User: The target is a MaoC-like domain-containing protein from Actinomycetota.

Target sequence: MPTLAKTVTREDVNAYADASGDQNSLHQDDEVARSVGFSGVIAHGMFTMAHLTSCLIGWLGDPTGLTRLRVQFRAPVYMGETIVASGAVRSLDPDTRRAVLDVWVTLERDGRTEFPIRRGEAEVQLA

Starting binder: ELREAVREFYRLARANPGRVRFRRPGGEPADFSSPLYDFEINLNFSPEELEEEGEKFRRAFRAFAAAFKALQ

In silico complex, binder last:
């Protein structure tokens, strides 16, 4: 599965907050985010999940192929950071052509790899 | 565009609570609002479950994800 990178902007997060109705202060107010231990506002977990899903759908070529997705949100994404969606085939049934993928989202911060999405799993139907 | 795709997906997910699961760090069930710890969606509709609503749900989730492709 090819990787897909996205640099997250304040404008992206504001657009998602408006579209979803999720106006939690963690996504709006740097001072509130700092008060709970973040260095500034963070992206919604669902924003990061949607990026991973669009990577999957782009790779599949058939949007009906994605049949199940499970993700774990484990690290914050700050404004200006670049998230990279990735995946690898865990198993493939050669008769049905159903596959299970390991999927994840990473970013680099202070020389370390962080996992906004960790231990994700997708079930797909290949053509 | 993005607004419409997100809102339609959220509406249909609320109408199909067995298909979408959110969890907070304490393990309790959640809705779409932050903060979230886990998310799962199941799009394996059986033939008996494949009604107009099931197909709408599949389309909405894919449209939701596809709306972010324009940001690439």
């Amino acid at each position: 599965m090819p990787t897909l990178a996205k640099t997250v902007t304040r404008e992206d997060v504001n657009a998602y907050a408006d579209a979803s109705g999720d106006q939690n202060s963690l996504h709006q107010d740097d001072e509130v985010a700092r008060s709970v231990g973040f260095s500034g506002v963070i992206a919604h977990g669902m924003f990061t999940m949607a990026h991973l899903t669009s990577c999957l759908i782009g790779w599949l070529g058939d949007p009906t192929g994605l049949t199940r997705l499970r993700v774990q949100f484990r690290a914050p994404v700050y404004m200006g950071e670049t998230i990279v969606a990735s995946g690898a085939v865990r198993s493939l049934d050669p008769d049905t052509r159903r596959a299970v993928l390991d999927v994840w989202v990473t970013l680099e911060r202070d020389g370390r790899t962080e996992f906004p999405i960790r231990r994700g799993e997708a079930e797909v139907q290949l053509a | 565009e993005l607004r419409e795709a997100v809102r339609e997906f959220y509406r249909l997910a609320r109408a199909n609570p067995g298909r979408v699961r959110f969890r907070r760090p304490g393990g309790e069930p959640a809705d779409f609002s932050s903060p979230l710890y886990d998310f799962e969606i199941n799009l394996n509709f059986s033939p008996e479950e494949l009604e107009e609503e099931g197909e709408k749900f599949r389309r909405a989730f894919r449209a939701f994800a596809a709306a972010f492709k324009a940001l690439q």

All structures and outcomes here are computed predictions, and real binding may differ.

What happens with S34G and N44D together in the binder?

Expert: Computed binding stays about level. Gly34 keeps a backbone hydrogen bond to target Asp22 but loses serine's contacts with Asn24 and His27. In another binder loop, Asp44 gains a backbone bond to target Thr67 and a salt bridge with Arg98. These changes may cancel out, and the starting design remains the current lead.

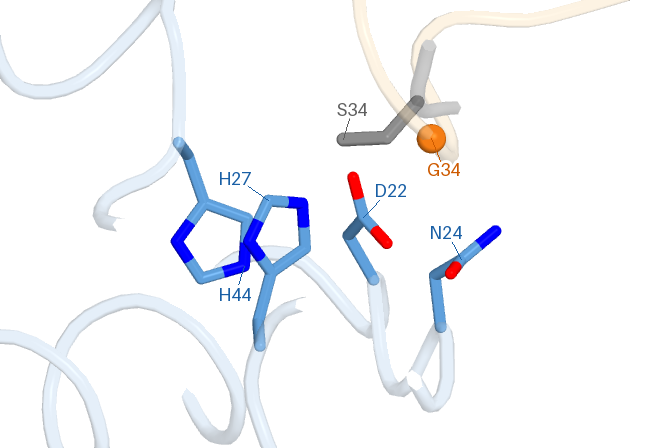
S34G beside target Asp22, Asn24 and His27, with the old side chain gray, the new one orange and target residues blue. Throughout, dashed lines are the polar contacts of just the one model drawn; a bond that most other predictions lack is treated as absent in the text.

User: What about E40L?

Expert: The predicted effect is negative, and the binder has no reliable placement. Glu40, on its second strand, forms a salt bridge with target Arg68 and lies against Arg70. A hydrophobic leucine probably suits these charged neighbours poorly.

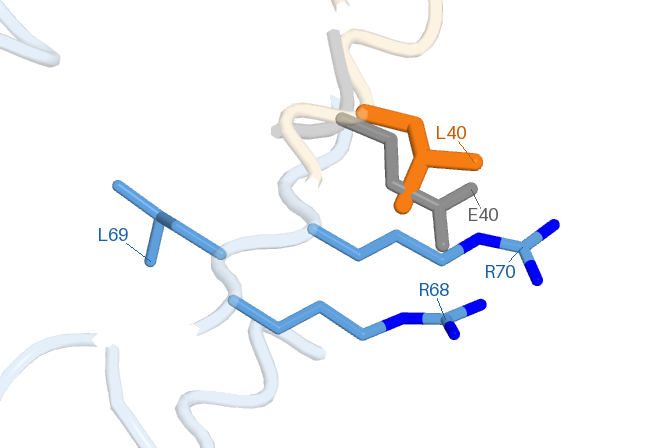
E40L with target Arg68, Leu69 and Arg70.

User: And L43R with F68S?

Expert: This variant scores far below the current lead, and its position is uncertain. Binder Leu43 lies along target Thr67, while Phe68, on the second helix, rests against target Tyr16, Phe47 and Ala50. Both hydrophobic side chains become polar, so either substitution could be responsible.

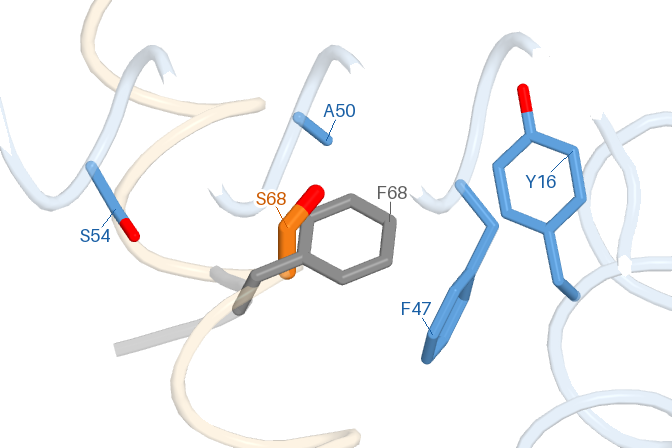
F68S laid onto the earlier pose, with target Tyr16, Phe47 and Ala50.

User: How does F22K fare?

Expert: It makes little predicted difference and is not kept. Phe22, on the binder's first strand, touches target Met46, whereas lysine finds no lasting partner. New contacts from binder Pro25 and Pro35 may compensate.

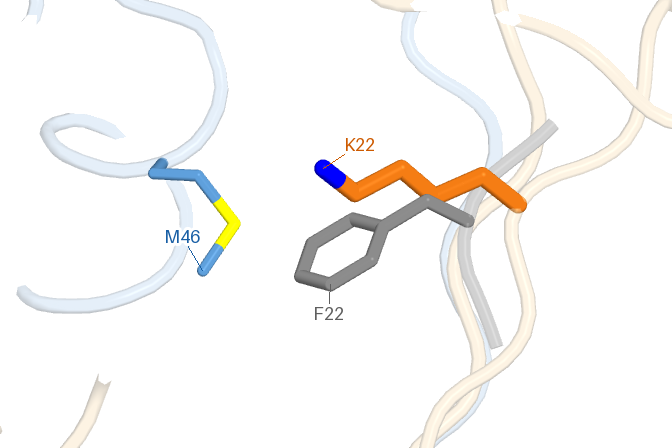
F22K near target Met46.

User: What does Q72Y do?

Expert: It scores level with the current lead, so Gln72 stays. At the binder's tail, tyrosine keeps the contact with target Leu4, reaches Lys6 and hydrogen-bonds to His51. The contacts don't explain the lack of benefit.

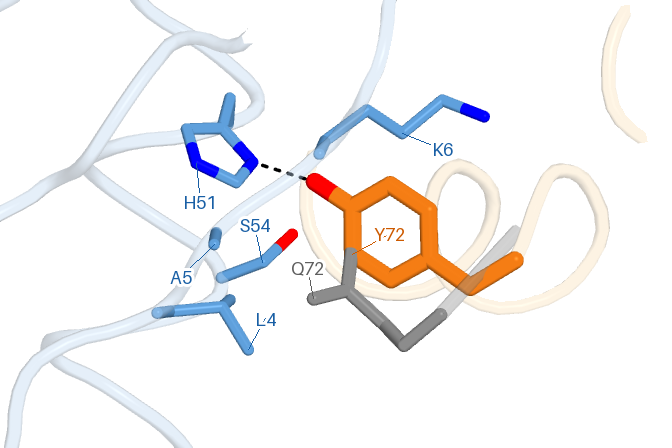
Q72Y with target Leu4, Lys6 and His51.

User: How about Y37I with N44S?

Expert: Computed binding goes down, and no dependable pose emerges. Binder Tyr37 pairs its backbone with target Phe73 and leans on Arg74, while binder Asn44 only grazes the target. Losing the ring is a plausible cause, though the pair leaves that open.

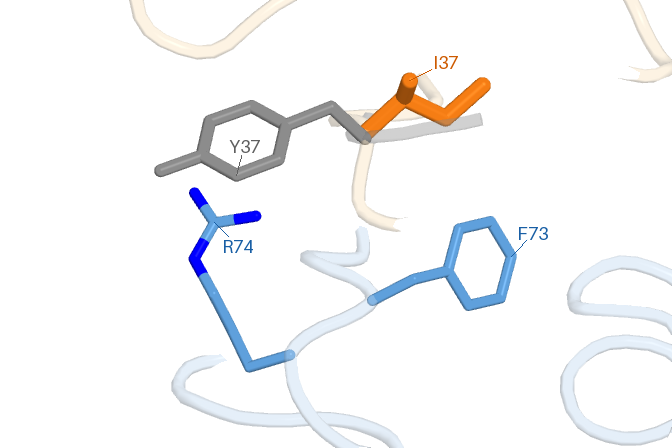
Y37I with target Phe73 and Arg74.

User: What follows from R62Y?

Expert: The predicted effect is positive, making this the current lead. On the binder's second helix, Arg62 touches target Pro63 and Thr64. Tyrosine keeps both, adds Ile57 and hydrogen-bonds to the backbone of Pro63 and Leu66. A ring with a polar tip seems to suit this mix of nonpolar surface and exposed backbone.

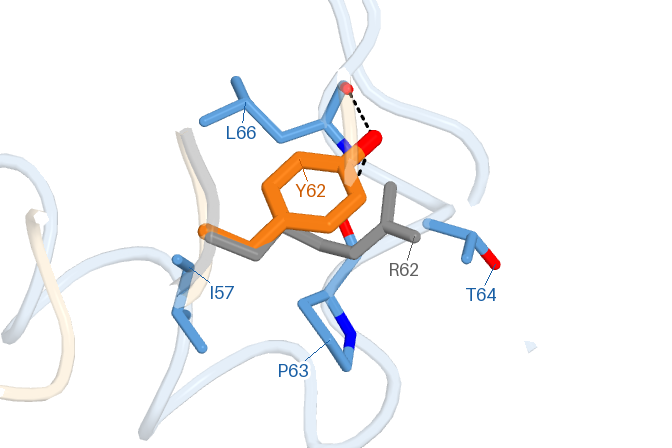
R62Y with target Ile57, Pro63, Thr64 and Leu66.

User: And Y10Q with A65I?

Expert: Computed binding goes up, and both substitutions carry forward. On the binder's first helix, Gln10 trades tyrosine's hydrogen bond to target Tyr16 for one to the Ser20 backbone. Binder Ala65 touches only target Thr53, while isoleucine also reaches Ala50 and Ser54. Fuller packing may help, but neither substitution is tried alone.

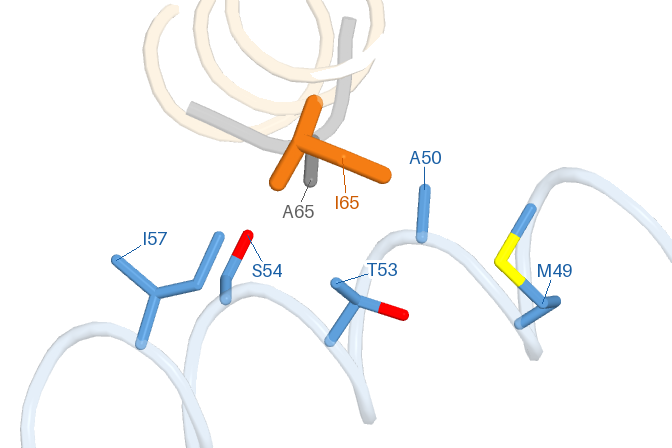
A65I with target Ala50, Thr53 and Ser54.

User: What about L43S with N44Q?

Expert: The predicted effect is strongly negative. Binder Ser43 keeps the backbone bond to target Thr67 but loses leucine's packing against Leu66 and Thr67. Binder Gln44 swaps its backbone bond for side-chain bonds to target Thr67 and Glu123. The added polar contacts apparently cannot cover the losses.

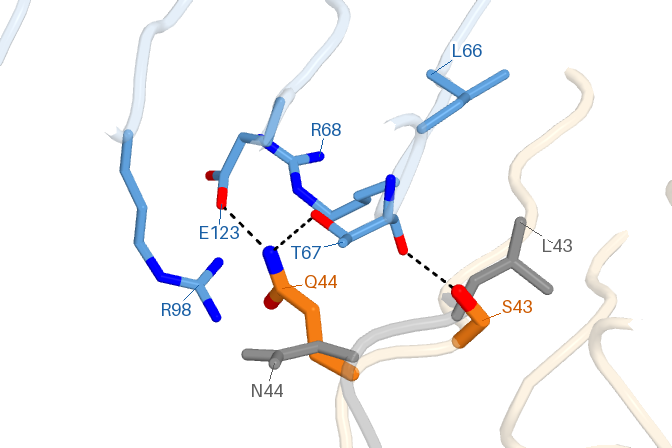
L43S and N44Q with target Leu66, Thr67 and Glu123.

User: How do Y37F and R58K fare together?

Expert: Computed binding hardly moves, and neither is kept. Binder Phe37 retains the backbone pairing with target Phe73 and touches Gly45, but loses the bonds to Arg74. Binder Lys58 gives up arginine's contact with target Thr64. The tyrosine hydroxyl looks dispensable.

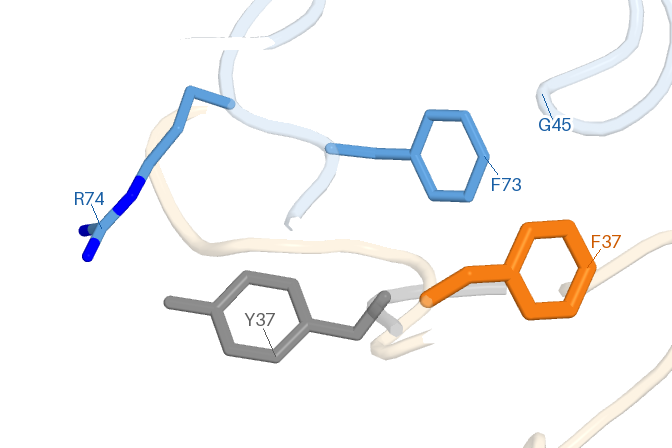
Y37F with target Gly45, Phe73 and Arg74.

User: What does L43A do alone?

Expert: It scores far below the current lead. Alanine preserves the backbone bond to target Thr67 but cannot reach Leu66, and binder Ser34 also loses hydrogen bonds. This suggests that position 43 needs hydrophobic bulk, which fits the serine and arginine variants too.

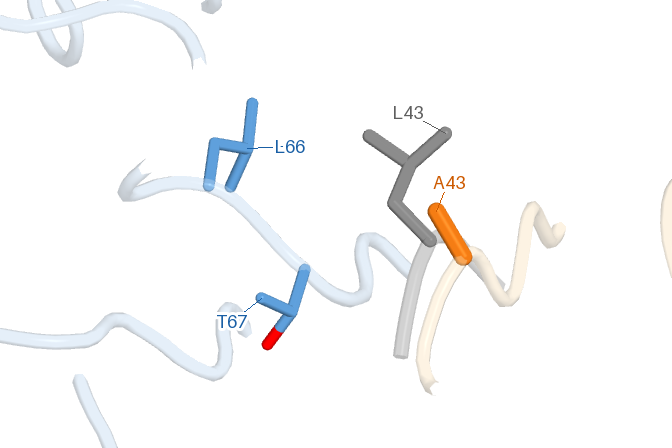
L43A with target Leu66 and Thr67.

User: And R3K?

Expert: The predicted effect is neutral, so Arg3 stays. Either side chain, on the binder's first helix, rests against target Ala19, and the positive charge is conserved.

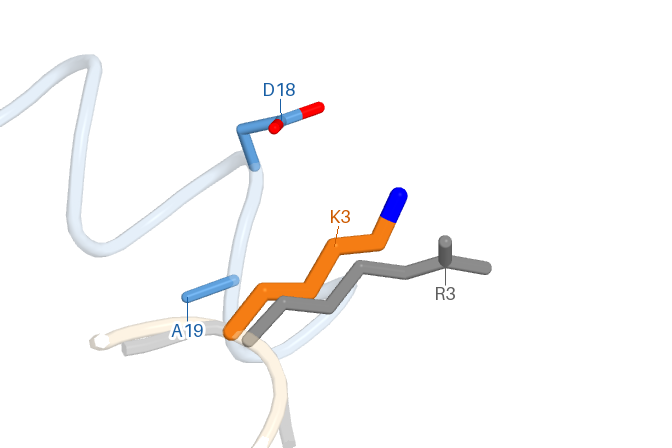
R3K with target Asp18 and Ala19.

User: What about K69R?

Expert: This variant scores above the current lead and replaces it. Near the end of the binder's second helix, lysine only brushes target Ser54, whereas arginine settles against it. Binder Tyr62 also regains a bond to the target Leu66 backbone, so the broader side chain may help seat the helix.

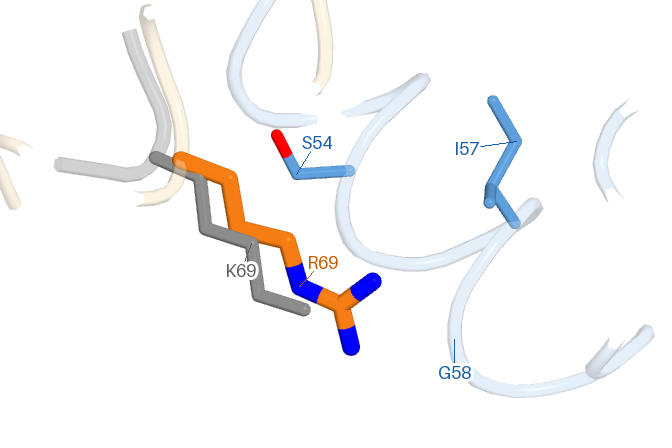
K69R with target Ser54, Ile57 and Gly58.

User: How does F61W fare?

Expert: Computed binding goes down. Both rings, on that same helix, contact target Met49 and Thr53, but with tryptophan, binder Leu43 and Tyr62 lose their contacts with target Leu66. The larger ring may push its neighbours out of place.

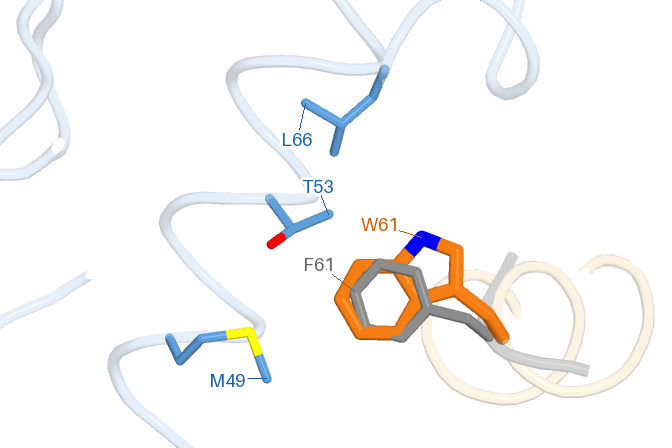
F61W with target Met49, Thr53 and Leu66.

User: And L36G with F61I?

Expert: The predicted effect is large and negative. Binder Gly36 loses leucine's contacts with target Met46 and Phe73, and binder Ile61 no longer holds against target Met49 and Thr53. Two hydrophobic contact sites vanish together, so their shares are unclear.

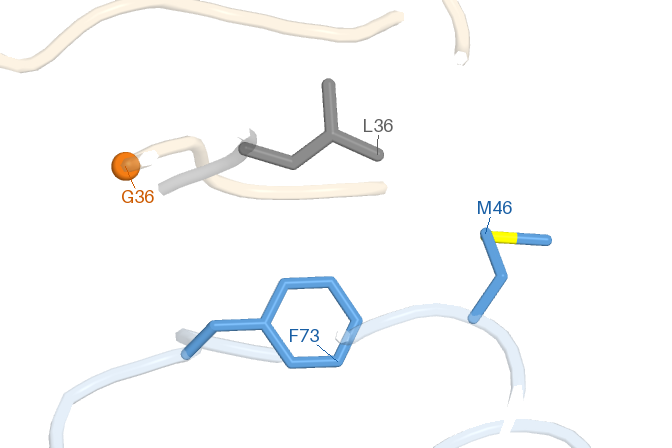
L36G with target Met46 and Phe73.

User: What happens with L36F and E40N?

Expert: Computed binding goes up, and the pair enters the current lead. Binder Phe36 leaves target Met46, keeps Phe73 and spreads across Phe38, Arg74, Ala75 and Pro76. Binder Asn40 stays polar and still touches target Arg70. The salt bridge to target Arg68 disappears, as do hydrogen bonds from binder Ser34, so these seem expendable. Wider aromatic packing may explain the gain, though it is not isolated.

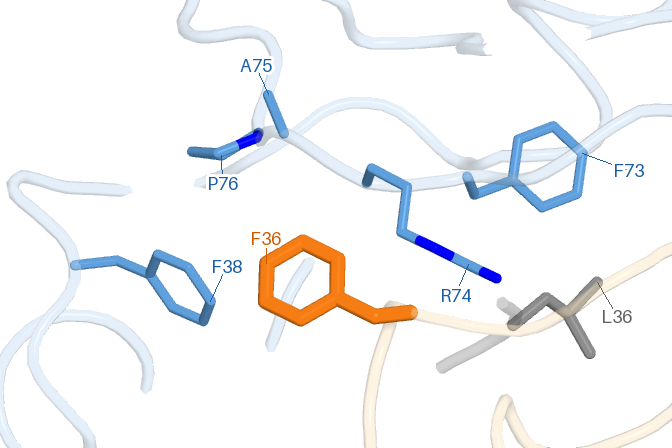
L36F with target Phe38, Phe73, Arg74, Ala75 and Pro76, the old binder laid onto the new pose.

User: What about R3K with Y62M?

Expert: This variant scores well below the current lead. Binder Met62 touches target Pro63 and Leu66 but lacks tyrosine's hydrogen bond and its contact with Thr64. The earlier neutral R3K points toward position 62, but binder Arg3 now has a salt bridge with target Asp18 that lysine loses, so both may contribute.

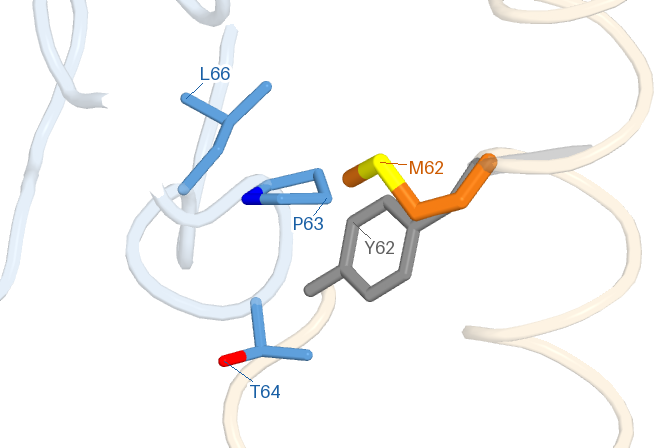
Y62M with target Pro63, Thr64 and Leu66.

User: And Y37N?

Expert: Its predicted effect is negative. Asparagine keeps the backbone pairing with target Phe73 and adds a backbone bond to Arg74, but no longer packs against Phe73. Binder Pro25 and Pro35 lose contacts too. Together with the isoleucine and phenylalanine variants, this suggests a preference for an aromatic ring.

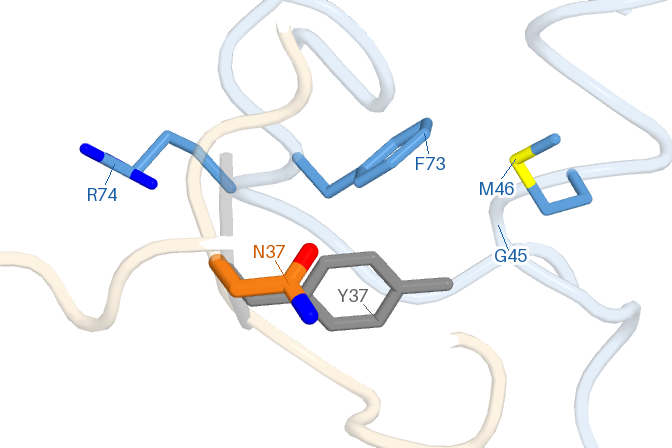
Y37N with target Phe73 and Arg74.

User: How do F36K and I65W fare together?

Expert: Computed binding goes down sharply, leaving no trustworthy pose. Lysine puts a charge where binder Phe36 meets a largely nonpolar patch. Tryptophan may be too large where binder Ile65 fits against target Met49, Ala50, Thr53, Ser54 and Ile57. Either could account for the drop.

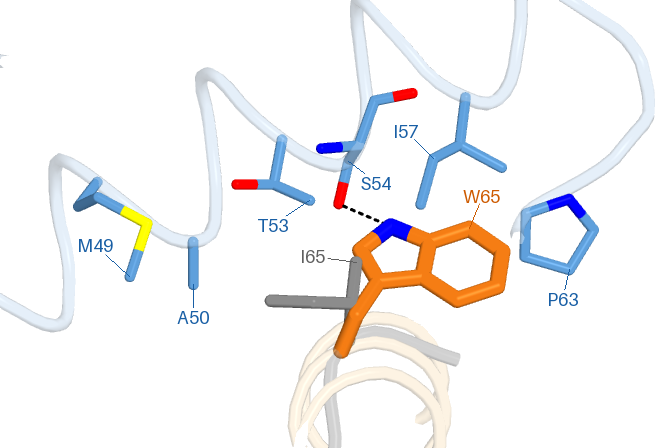
I65W with target Met49, Ala50, Thr53, Ser54 and Ile57.

User: Which design is best overall?

Expert: The one carrying Y10Q, L36F, E40N, R62Y, A65I and K69R. It scores far above the start, with a confidently predicted interface.

Final binder: ELREAVREFQRLARANPGRVRFRRPGGEPADFSSPFYDFNINLNFSPEELEEEGEKFRRAFYAFIAAFRALQ

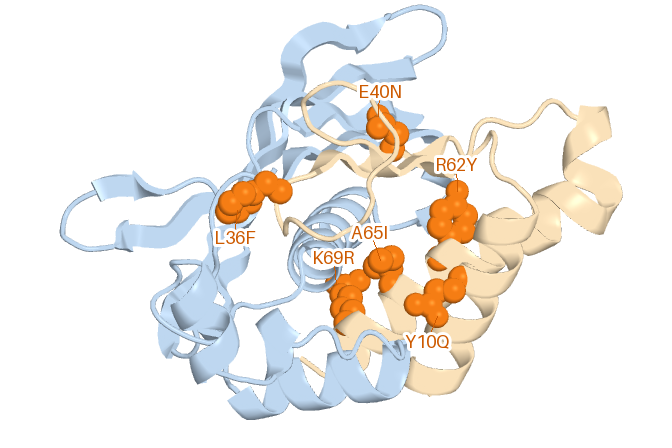
The final complex, with the target pale blue, the binder pale orange and side chains that differ from the start as orange spheres.

User: What does this target want from a binder?

Expert: The predictions favor a strand and adjoining loop that pair through the backbone of binder residues 37, 39, 41, 43 and 44 with target Phe73, Val71, Leu69 and Thr67. Along this stretch they favor aromatic rings at binder positions 36 and 37, a polar residue at 40 and leucine at 43. Binder Phe39 and Ile41 also pack here, though neither is varied.

On the binder's second helix, the favored set is Phe61, Ile65 and Phe68 against the target helix around Met49 and Thr53, Tyr62 near target Pro63 and Leu66, and Arg69 against target Ser54. Binder positions 22 and 72 appear more tolerant.

The predictions argue against shrinking Leu43, putting leucine at 40, removing the ring at 37 or placing tryptophan at 61. From paired substitutions, they more tentatively disfavor glycine or lysine at 36, isoleucine at 61, methionine at 62, tryptophan at 65 and serine at 68.